Biochemist: Which surface of this plant inorganic diphosphatase does the minibinder cover? Here are the starting sequences.

Target: MVPPIETTNKTSDAHRAPHTPLNERILSSMTRRSAAAHPWHDLEIGPGAPNVFNCVIEIGKGGKVKYELDKKTGLIKVDRVLYSSVVYPHNYGFIPRTLCEDNDPMDVLVIMQEPVLPGCFLRAKAIGLMPMIDQGEKDDKIIAVCADDPEYRHYNDIKELPPHRLAEIRRFFEEYKKNENKEVAVNDFLPASAANEAIQYSMNLYADYIVESLRR

Binder: SIEEALRALNQALINEYLRTFRALRDARDDDDGDDDEIDRLRARLRILRGQMFAVKDAIDAVRRQ

Folding the sequences together gives this model.
Amino acid sequence: MVPPIETTNKTSDAHRAPHTPLNERILSSMTRRSAAAHPWHDLEIGPGAPNVFNCVIEIGKGGKVKYELDKKTGLIKVDRVLYSSVVYPHNYGFIPRTLCEDNDPMDVLVIMQEPVLPGCFLRAKAIGLMPMIDQGEKDDKIIAVCADDPEYRHYNDIKELPPHRLAEIRRFFEEYKKNENKEVAVNDFLPASAANEAIQYSMNLYADYIVESLRR
Amino acid sequence: SIEEALRALNQALINEYLRTFRALRDARDDDDGDDDEIDRLRARLRILRGQMFAVKDAIDAVRRQ
Repeated sequence: MVPPIETTNKTSDAHRAPHTPLNERILSSMTRRSAAAHPWHDLEIGPGAPNVFNCVIEIGKGGKVKYELDKKTGLIKVDRVLYSSVVYPHNYGFIPRTLCEDNDPMDVLVIMQEPVLPGCFLRAKAIGLMPMIDQGEKDDKIIAVCADDPEYRHYNDIKELPPHRLAEIRRFFEEYKKNENKEVAVNDFLPASAANEAIQYSMNLYADYIVESLRR
Repeated sequence: SIEEALRALNQALINEYLRTFRALRDARDDDDGDDDEIDRLRARLRILRGQMFAVKDAIDAVRRQ
């Protein structure tokens, strides 16, 4: 969930009803004197969005440690080591300046030749969307290729991938939480146009939250 | 569409707001900070905030049609 932003030169009126603080990430950034950049907010998505975009890698290809963005600090933290016998099949992370209905940034799986260290960012090109329900919540994933990887940058749509690649991705997400007794449902993959629309929608949600948070 | 154009404008305003916000933070962290620059950045953030509110209201109005 996106932490609420505290807006507030104008809200010194402590006698008012309690409010959820506004976007905590922006406010945390404002109060720190020597803070590292917050990759969710400080990295621009890039001028080619939604088709080509910057993303921050949390988990390298082949990784079993589930790193994730700490929304308060902007650091990449260890969440847990996966119980499952499978590893992340591709580099995995999030798209900056996006927001989904679950209050997290949009997730992306980036197909490329090599693993990427957690915390690095790269240019990705959306080629598809994997609709997913995780514990009853929509948790769709963008499927992308690294735009700067000569082996993959020519792909434009998920239908161009061999079916076994898609099956591996689906199997990983269906299985990775089973030893944690958590339910995940993965639907049919959708084409690049659906991914572009989902990214654009997430950009719009992010913009709306920023404006609304500043208004309070 | 009109909504798409307004959304693109809003994205540009958000990018400029966050860029200016970071510049203000950096200026305030500088021990040799320029108080005039800090004041200019604050004034710019106020203007951008008003513009972002106006564009969001326009988006909402278009969507109600």

Structural biologist: Its two helices cover a helix near the target's C-terminus and a neighbouring patch of helix and loops, with both hydrophobic and charged side chains. All structures and binding effects here come from computation, not measurement. Each variant is compared with the reference, the best binder so far.

Biochemist: What do N10E and R25A do in the binder's first helix?

Structural biologist: Predicted binding is much weaker. In the reference, Asn10 only grazes the target's Ala207 and Val211, and Arg25 its Arg32 and Asp42. The variant has no reliable placement, so I can only suggest that a charge suits that nonpolar spot poorly.

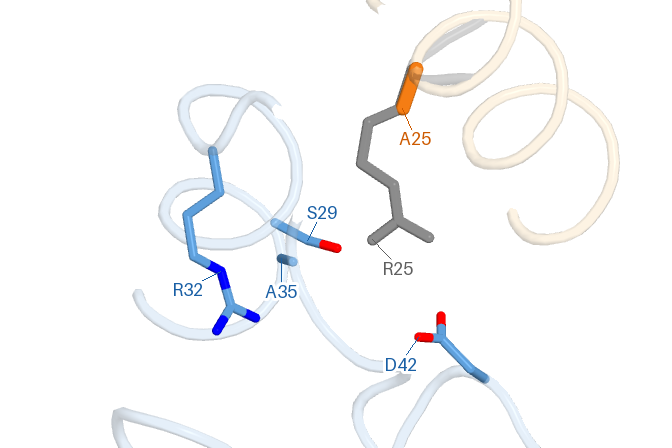
R25A overlaid on the reference pose near target Arg32 and Asp42, with the old side chain gray, the new orange and target residues blue. Dashes in these pictures mark polar contacts in a single prediction; a bond that most other predictions lack is treated as absent in the text.

Biochemist: And R22I, with R49E in the second helix?

Structural biologist: These are expected to enhance affinity, and the variant becomes the reference. Ile22 lies against target Asp42, as the arginine did. Glu49 gives up a hydrogen bond to the backbone of target Leu214, and the binder moves, losing Phe53's backbone hydrogen bond to target Arg215. These contacts don't explain the gain.

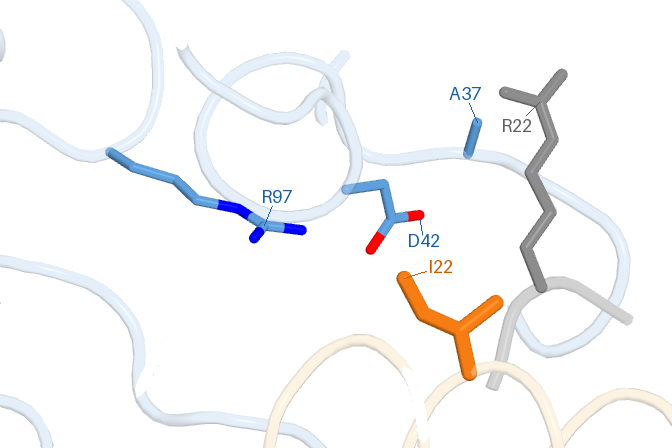
R22I with target Ala37, Asp42 and Arg97.

Biochemist: How about R7A with I14F?

Structural biologist: Predicted binding is far weaker. Ala7 loses arginine's salt bridge to target Asp208 and meets Gln200 instead of Asn204. Phe14 adds target Tyr206 and Val211 to isoleucine's partners, Ala207 and Ile210, but the binder sits differently. Lost charge pairing or added bulk could be responsible.

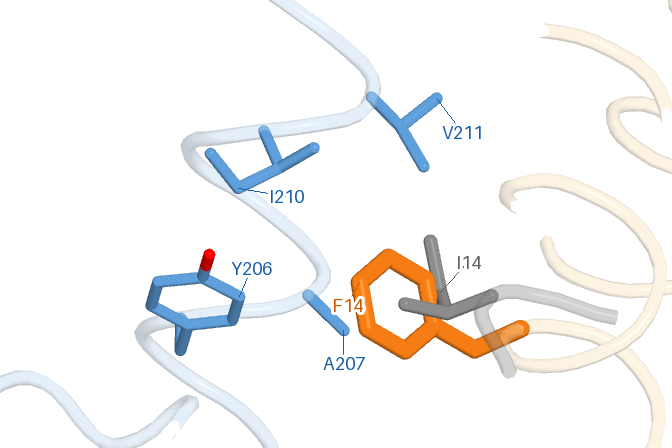
I14F among target Tyr206, Ala207, Ile210 and Val211.

Biochemist: What about I14V and N15D?

Structural biologist: Expected affinity is about the same, so the reference stays. Val14 keeps the contacts with target Ala207 and Ile210. Asp15 turns a faint contact with target Arg97 into a salt bridge as the binder shifts, with no net benefit.

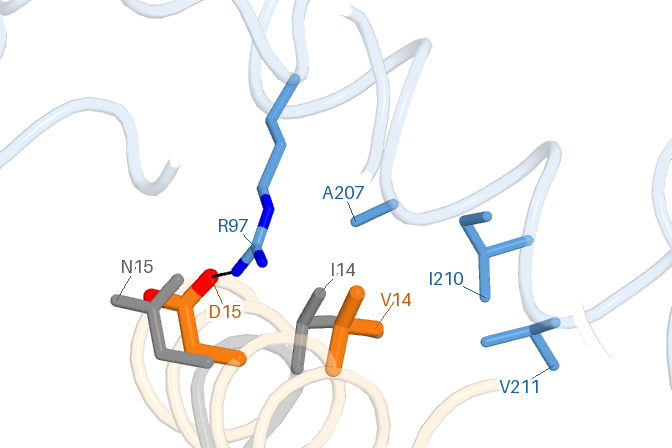
I14V and N15D near target Arg97, Ala207 and Ile210.

Biochemist: Suppose I14V comes with K56R?

Structural biologist: Predicted binding is essentially unchanged. Val14 again preserves its hydrophobic contacts. Lys56 rests against target Asp208 and Val211; arginine keeps Val211 and forms a salt bridge with Asp208. Both offer a long, positive side chain, which may be sufficient there.

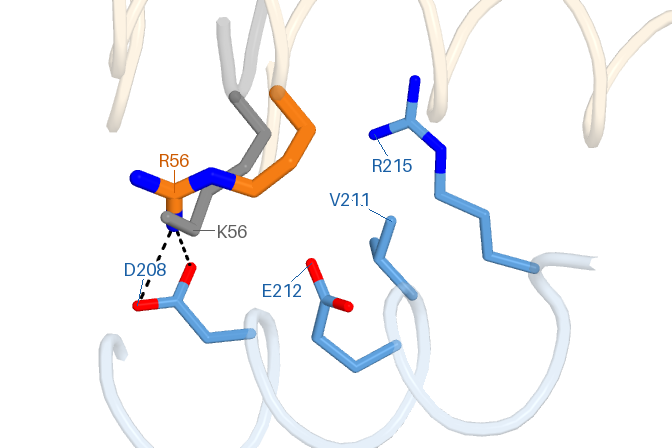
K56R near target Asp208 and Val211.

Biochemist: What happens with E49L and M52K?

Structural biologist: They are expected to reduce affinity sharply. Glu49 hardly reaches target Leu214, while Met52 nestles against target Val211. The variant cannot be placed reliably. Bringing lysine's charge to a hydrophobic contact is a plausible cost, but the substitutions aren't separated.

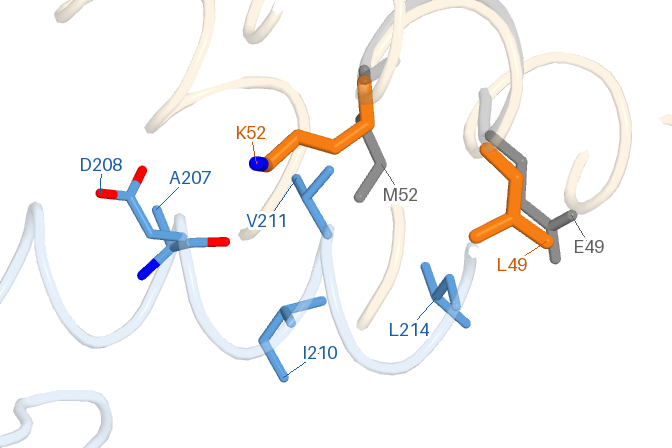
M52K and E49L overlaid on the reference pose near target Val211 and Leu214.

Biochemist: And F21D with D57S?

Structural biologist: Predicted binding is weaker. Neither the reference's Phe21 nor the new aspartate contacts the target consistently. Asp57 forms a salt bridge with target Arg215, which the short, neutral serine only brushes. That lost pairing is the more visible explanation.

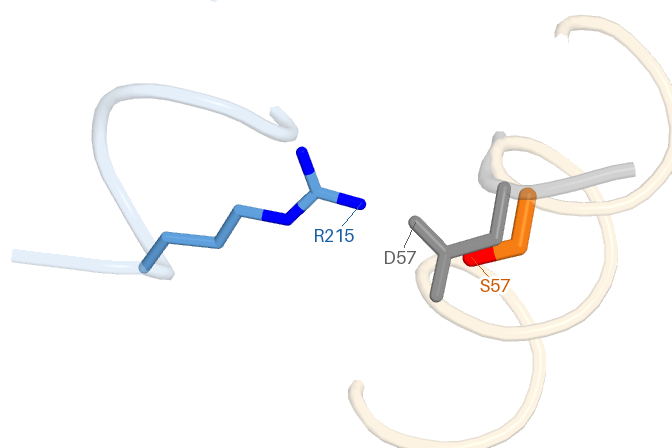
D57S beside target Arg215.

Biochemist: Where do I14L and N15E leave us?

Structural biologist: At roughly the same predicted affinity. Leu14 retains target Ala207 and Ile210 and also reaches Tyr206, while Glu15 merely skims target Ile45 and Arg97. Position 14 seems to accept several branched hydrophobic side chains.

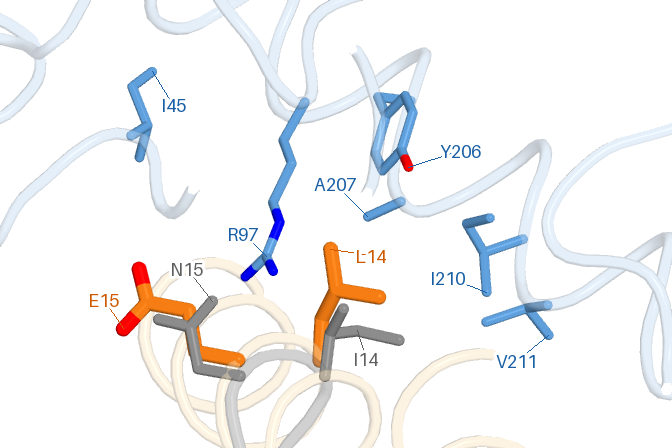
I14L and N15E with target Ile45, Arg97, Tyr206, Ala207 and Ile210.

Biochemist: What of I14N and R19F?

Structural biologist: Predicted binding is much weaker, with no dependable pose. Asparagine puts a polar amide where Ile14 meets target Ala207 and Ile210, and phenylalanine cannot reproduce Arg19's salt bridge to target Glu44. Either could matter.

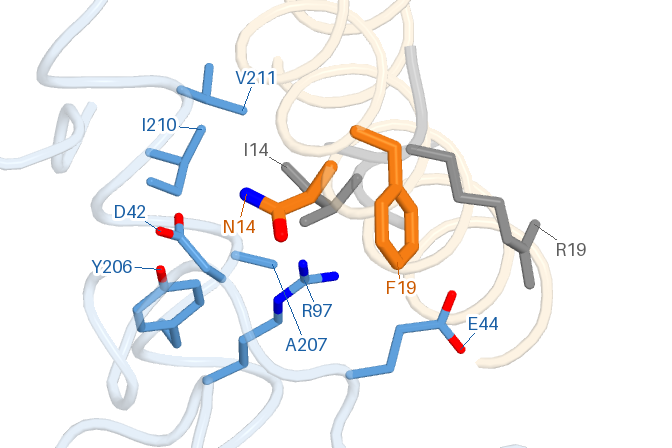
I14N and R19F overlaid with target Glu44, Ala207 and Ile210.

Biochemist: How does Q11E with R19L fare?

Structural biologist: That pair is expected to reduce affinity greatly. Gln11 lies against target Met203 and hydrogen-bonds to its backbone; glutamate, lacking the amide donor, only skirts Met203 and Ile45. Leu19 loses the bridge to target Glu44. The binder also moves, breaking the reference's salt bridge between Arg25 and target Asp42.

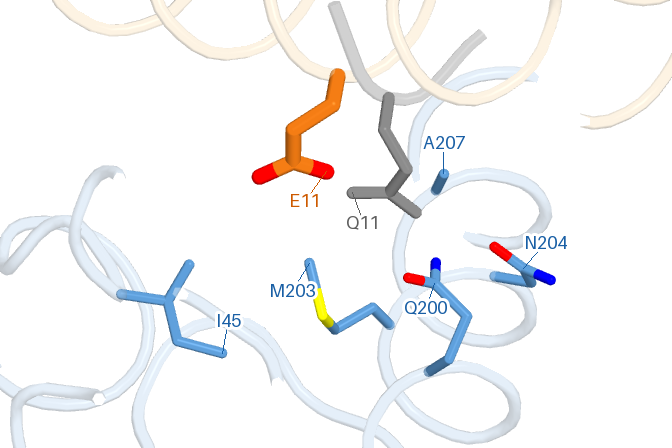
Q11E near target Ile45 and Met203.

Biochemist: And R7Y with M52Y?

Structural biologist: Predicted binding is far weaker. Tyr52 keeps target Val211, adds Ala207 and hydrogen-bonds to Asp208, but Tyr7 trades target Asn204 and the Asp208 salt bridge for Gln200. The repositioned binder gains contacts through Asn15, Leu18 and Phe21, yet loses Gln11's hydrogen bond and the hold of Ile22 and Arg25 on target Asp42. The new contacts apparently don't compensate.

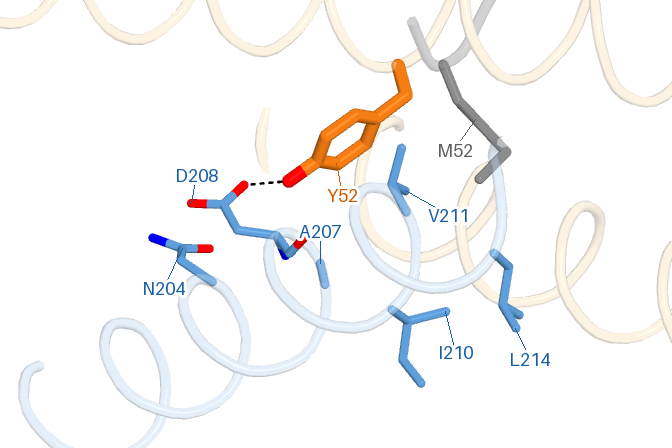
M52Y near target Ala207, Asp208 and Val211.

Biochemist: What about N15Y and F21V?

Structural biologist: Expected affinity hardly changes. Tyr15 leaves target Arg97 to lean on Glu44, and Val21, like the phenylalanine, has no lasting contact. Arg19's salt bridge to target Glu44 disappears, so that bridge may be dispensable, at least with tyrosine nearby.

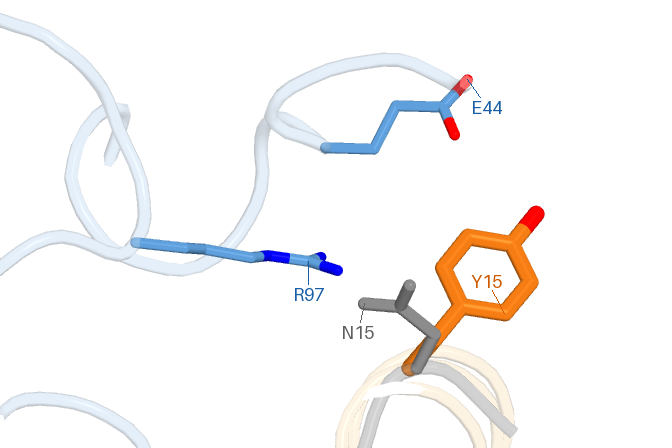
N15Y with target Glu44 and Arg97.

Biochemist: What do N10L and Y17W do?

Structural biologist: Predicted binding is stronger, and this variant becomes the reference. Leu10 settles against target Ala207, which asparagine scarcely reached, and Trp17 covers target Leu214, as tyrosine did. With a shift of the binder, Arg7 gains a hydrogen bond to the backbone of target Asn204. Better hydrophobic coverage may explain the gain, though neither substitution can be credited alone.

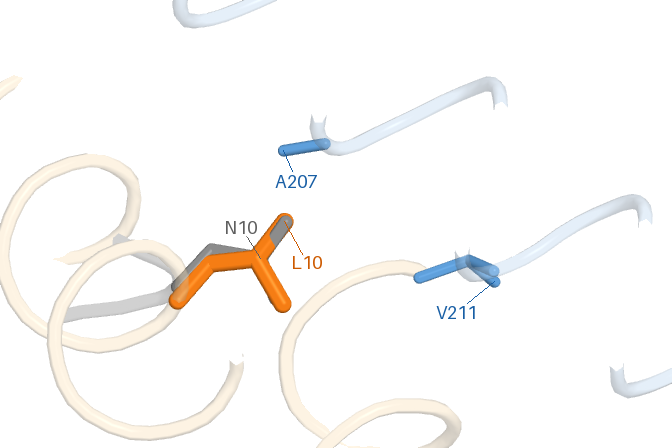
N10L beside target Ala207 and Val211.

Biochemist: How about L18Q with D29Y?

Structural biologist: They are expected to reduce affinity. Gln18 keeps leucine's contact with target Arg97 and adds a hydrogen bond. Tyr29 reaches target Arg32, where aspartate had no regular partner, and the binder shifts. The contacts don't account for the loss, though leucine may better suit the hydrocarbon stem of Arg97.

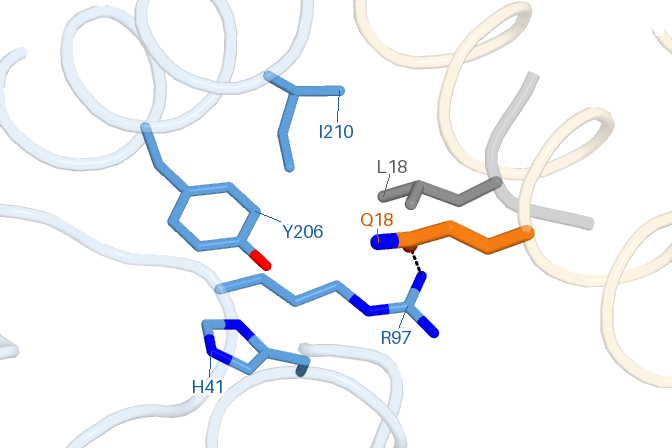
L18Q among target His41, Arg97, Tyr206 and Ile210.

Biochemist: And L10W with F53Y?

Structural biologist: Predicted binding is much weaker. Trp10 spreads from target Ala207 onto Asp208 and Val211. Tyr53 keeps target Val211, Leu214 and Arg215, but lacks the backbone hydrogen bond to Arg215 that Phe53 makes in this reference. As the binder moves, Gln11 hydrogen-bonds to target Asn204 and Lys56 pairs with Asp208, while Arg7 loses its hydrogen bond and salt bridge to those residues. Tryptophan's bulk may be displacing it.

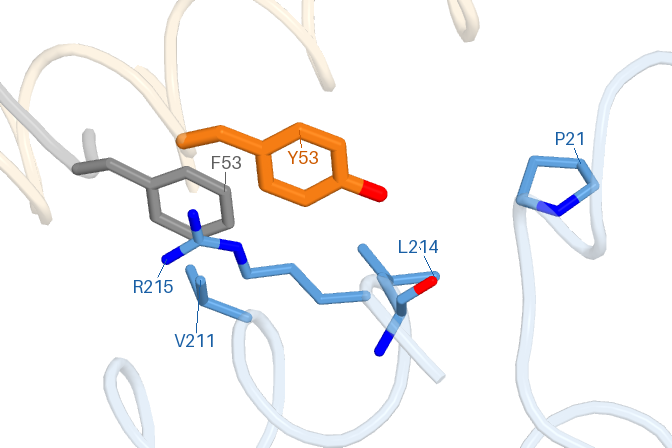
F53Y near target Val211, Leu214 and Arg215.

Biochemist: Which design is best overall?

Structural biologist: The one carrying N10L, Y17W, R22I and R49E, with a confidently modelled interface and far stronger predicted binding than the start.

Final binder: SIEEALRALLQALINEWLRTFIALRDARDDDDGDDDEIDRLRARLRILEGQMFAVKDAIDAVRRQ

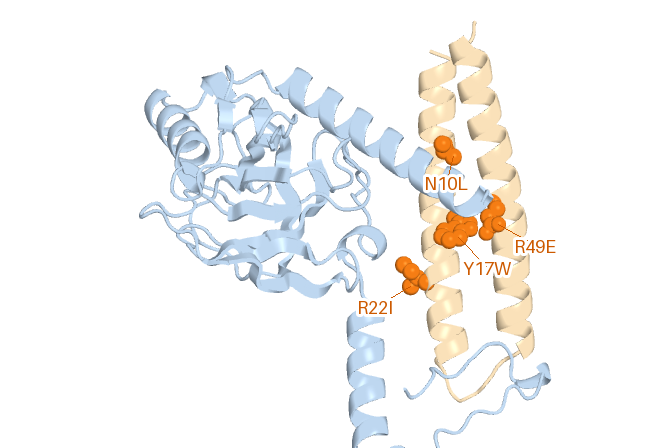
The final complex, with the target pale blue, the binder pale orange and side chains differing from the start as orange spheres.

Biochemist: So what does this target want from a binder?

Structural biologist: The predictions favor hydrophobic coverage of the target's Ala207, Ile210, Val211 and Leu214. The binder supplies it with Leu10, a branched hydrophobic residue at 14, Trp17, Met52 and Phe53, while Leu18 lies against target Arg97.

Around that, they favor matched polar partners: binder Arg7 with target Asn204 and Asp208, Gln11 with the target's Met203 backbone, lysine or arginine at 56 near target Asp208, and Asp57 with target Arg215. Binder Ile22 and Arg25 meet target Asp42, and Arg19 meets Glu44. Binder position 15 looks permissive.

Since the substitutions come in pairs, the warnings are tentative. The predictions disfavor replacing the binder's Arg7 or Asp57, putting charged or strongly polar residues at 10, 14 or 52, and crowding those same positions with aromatic rings. An extra hydrogen bond or salt bridge is no assurance of stronger predicted binding.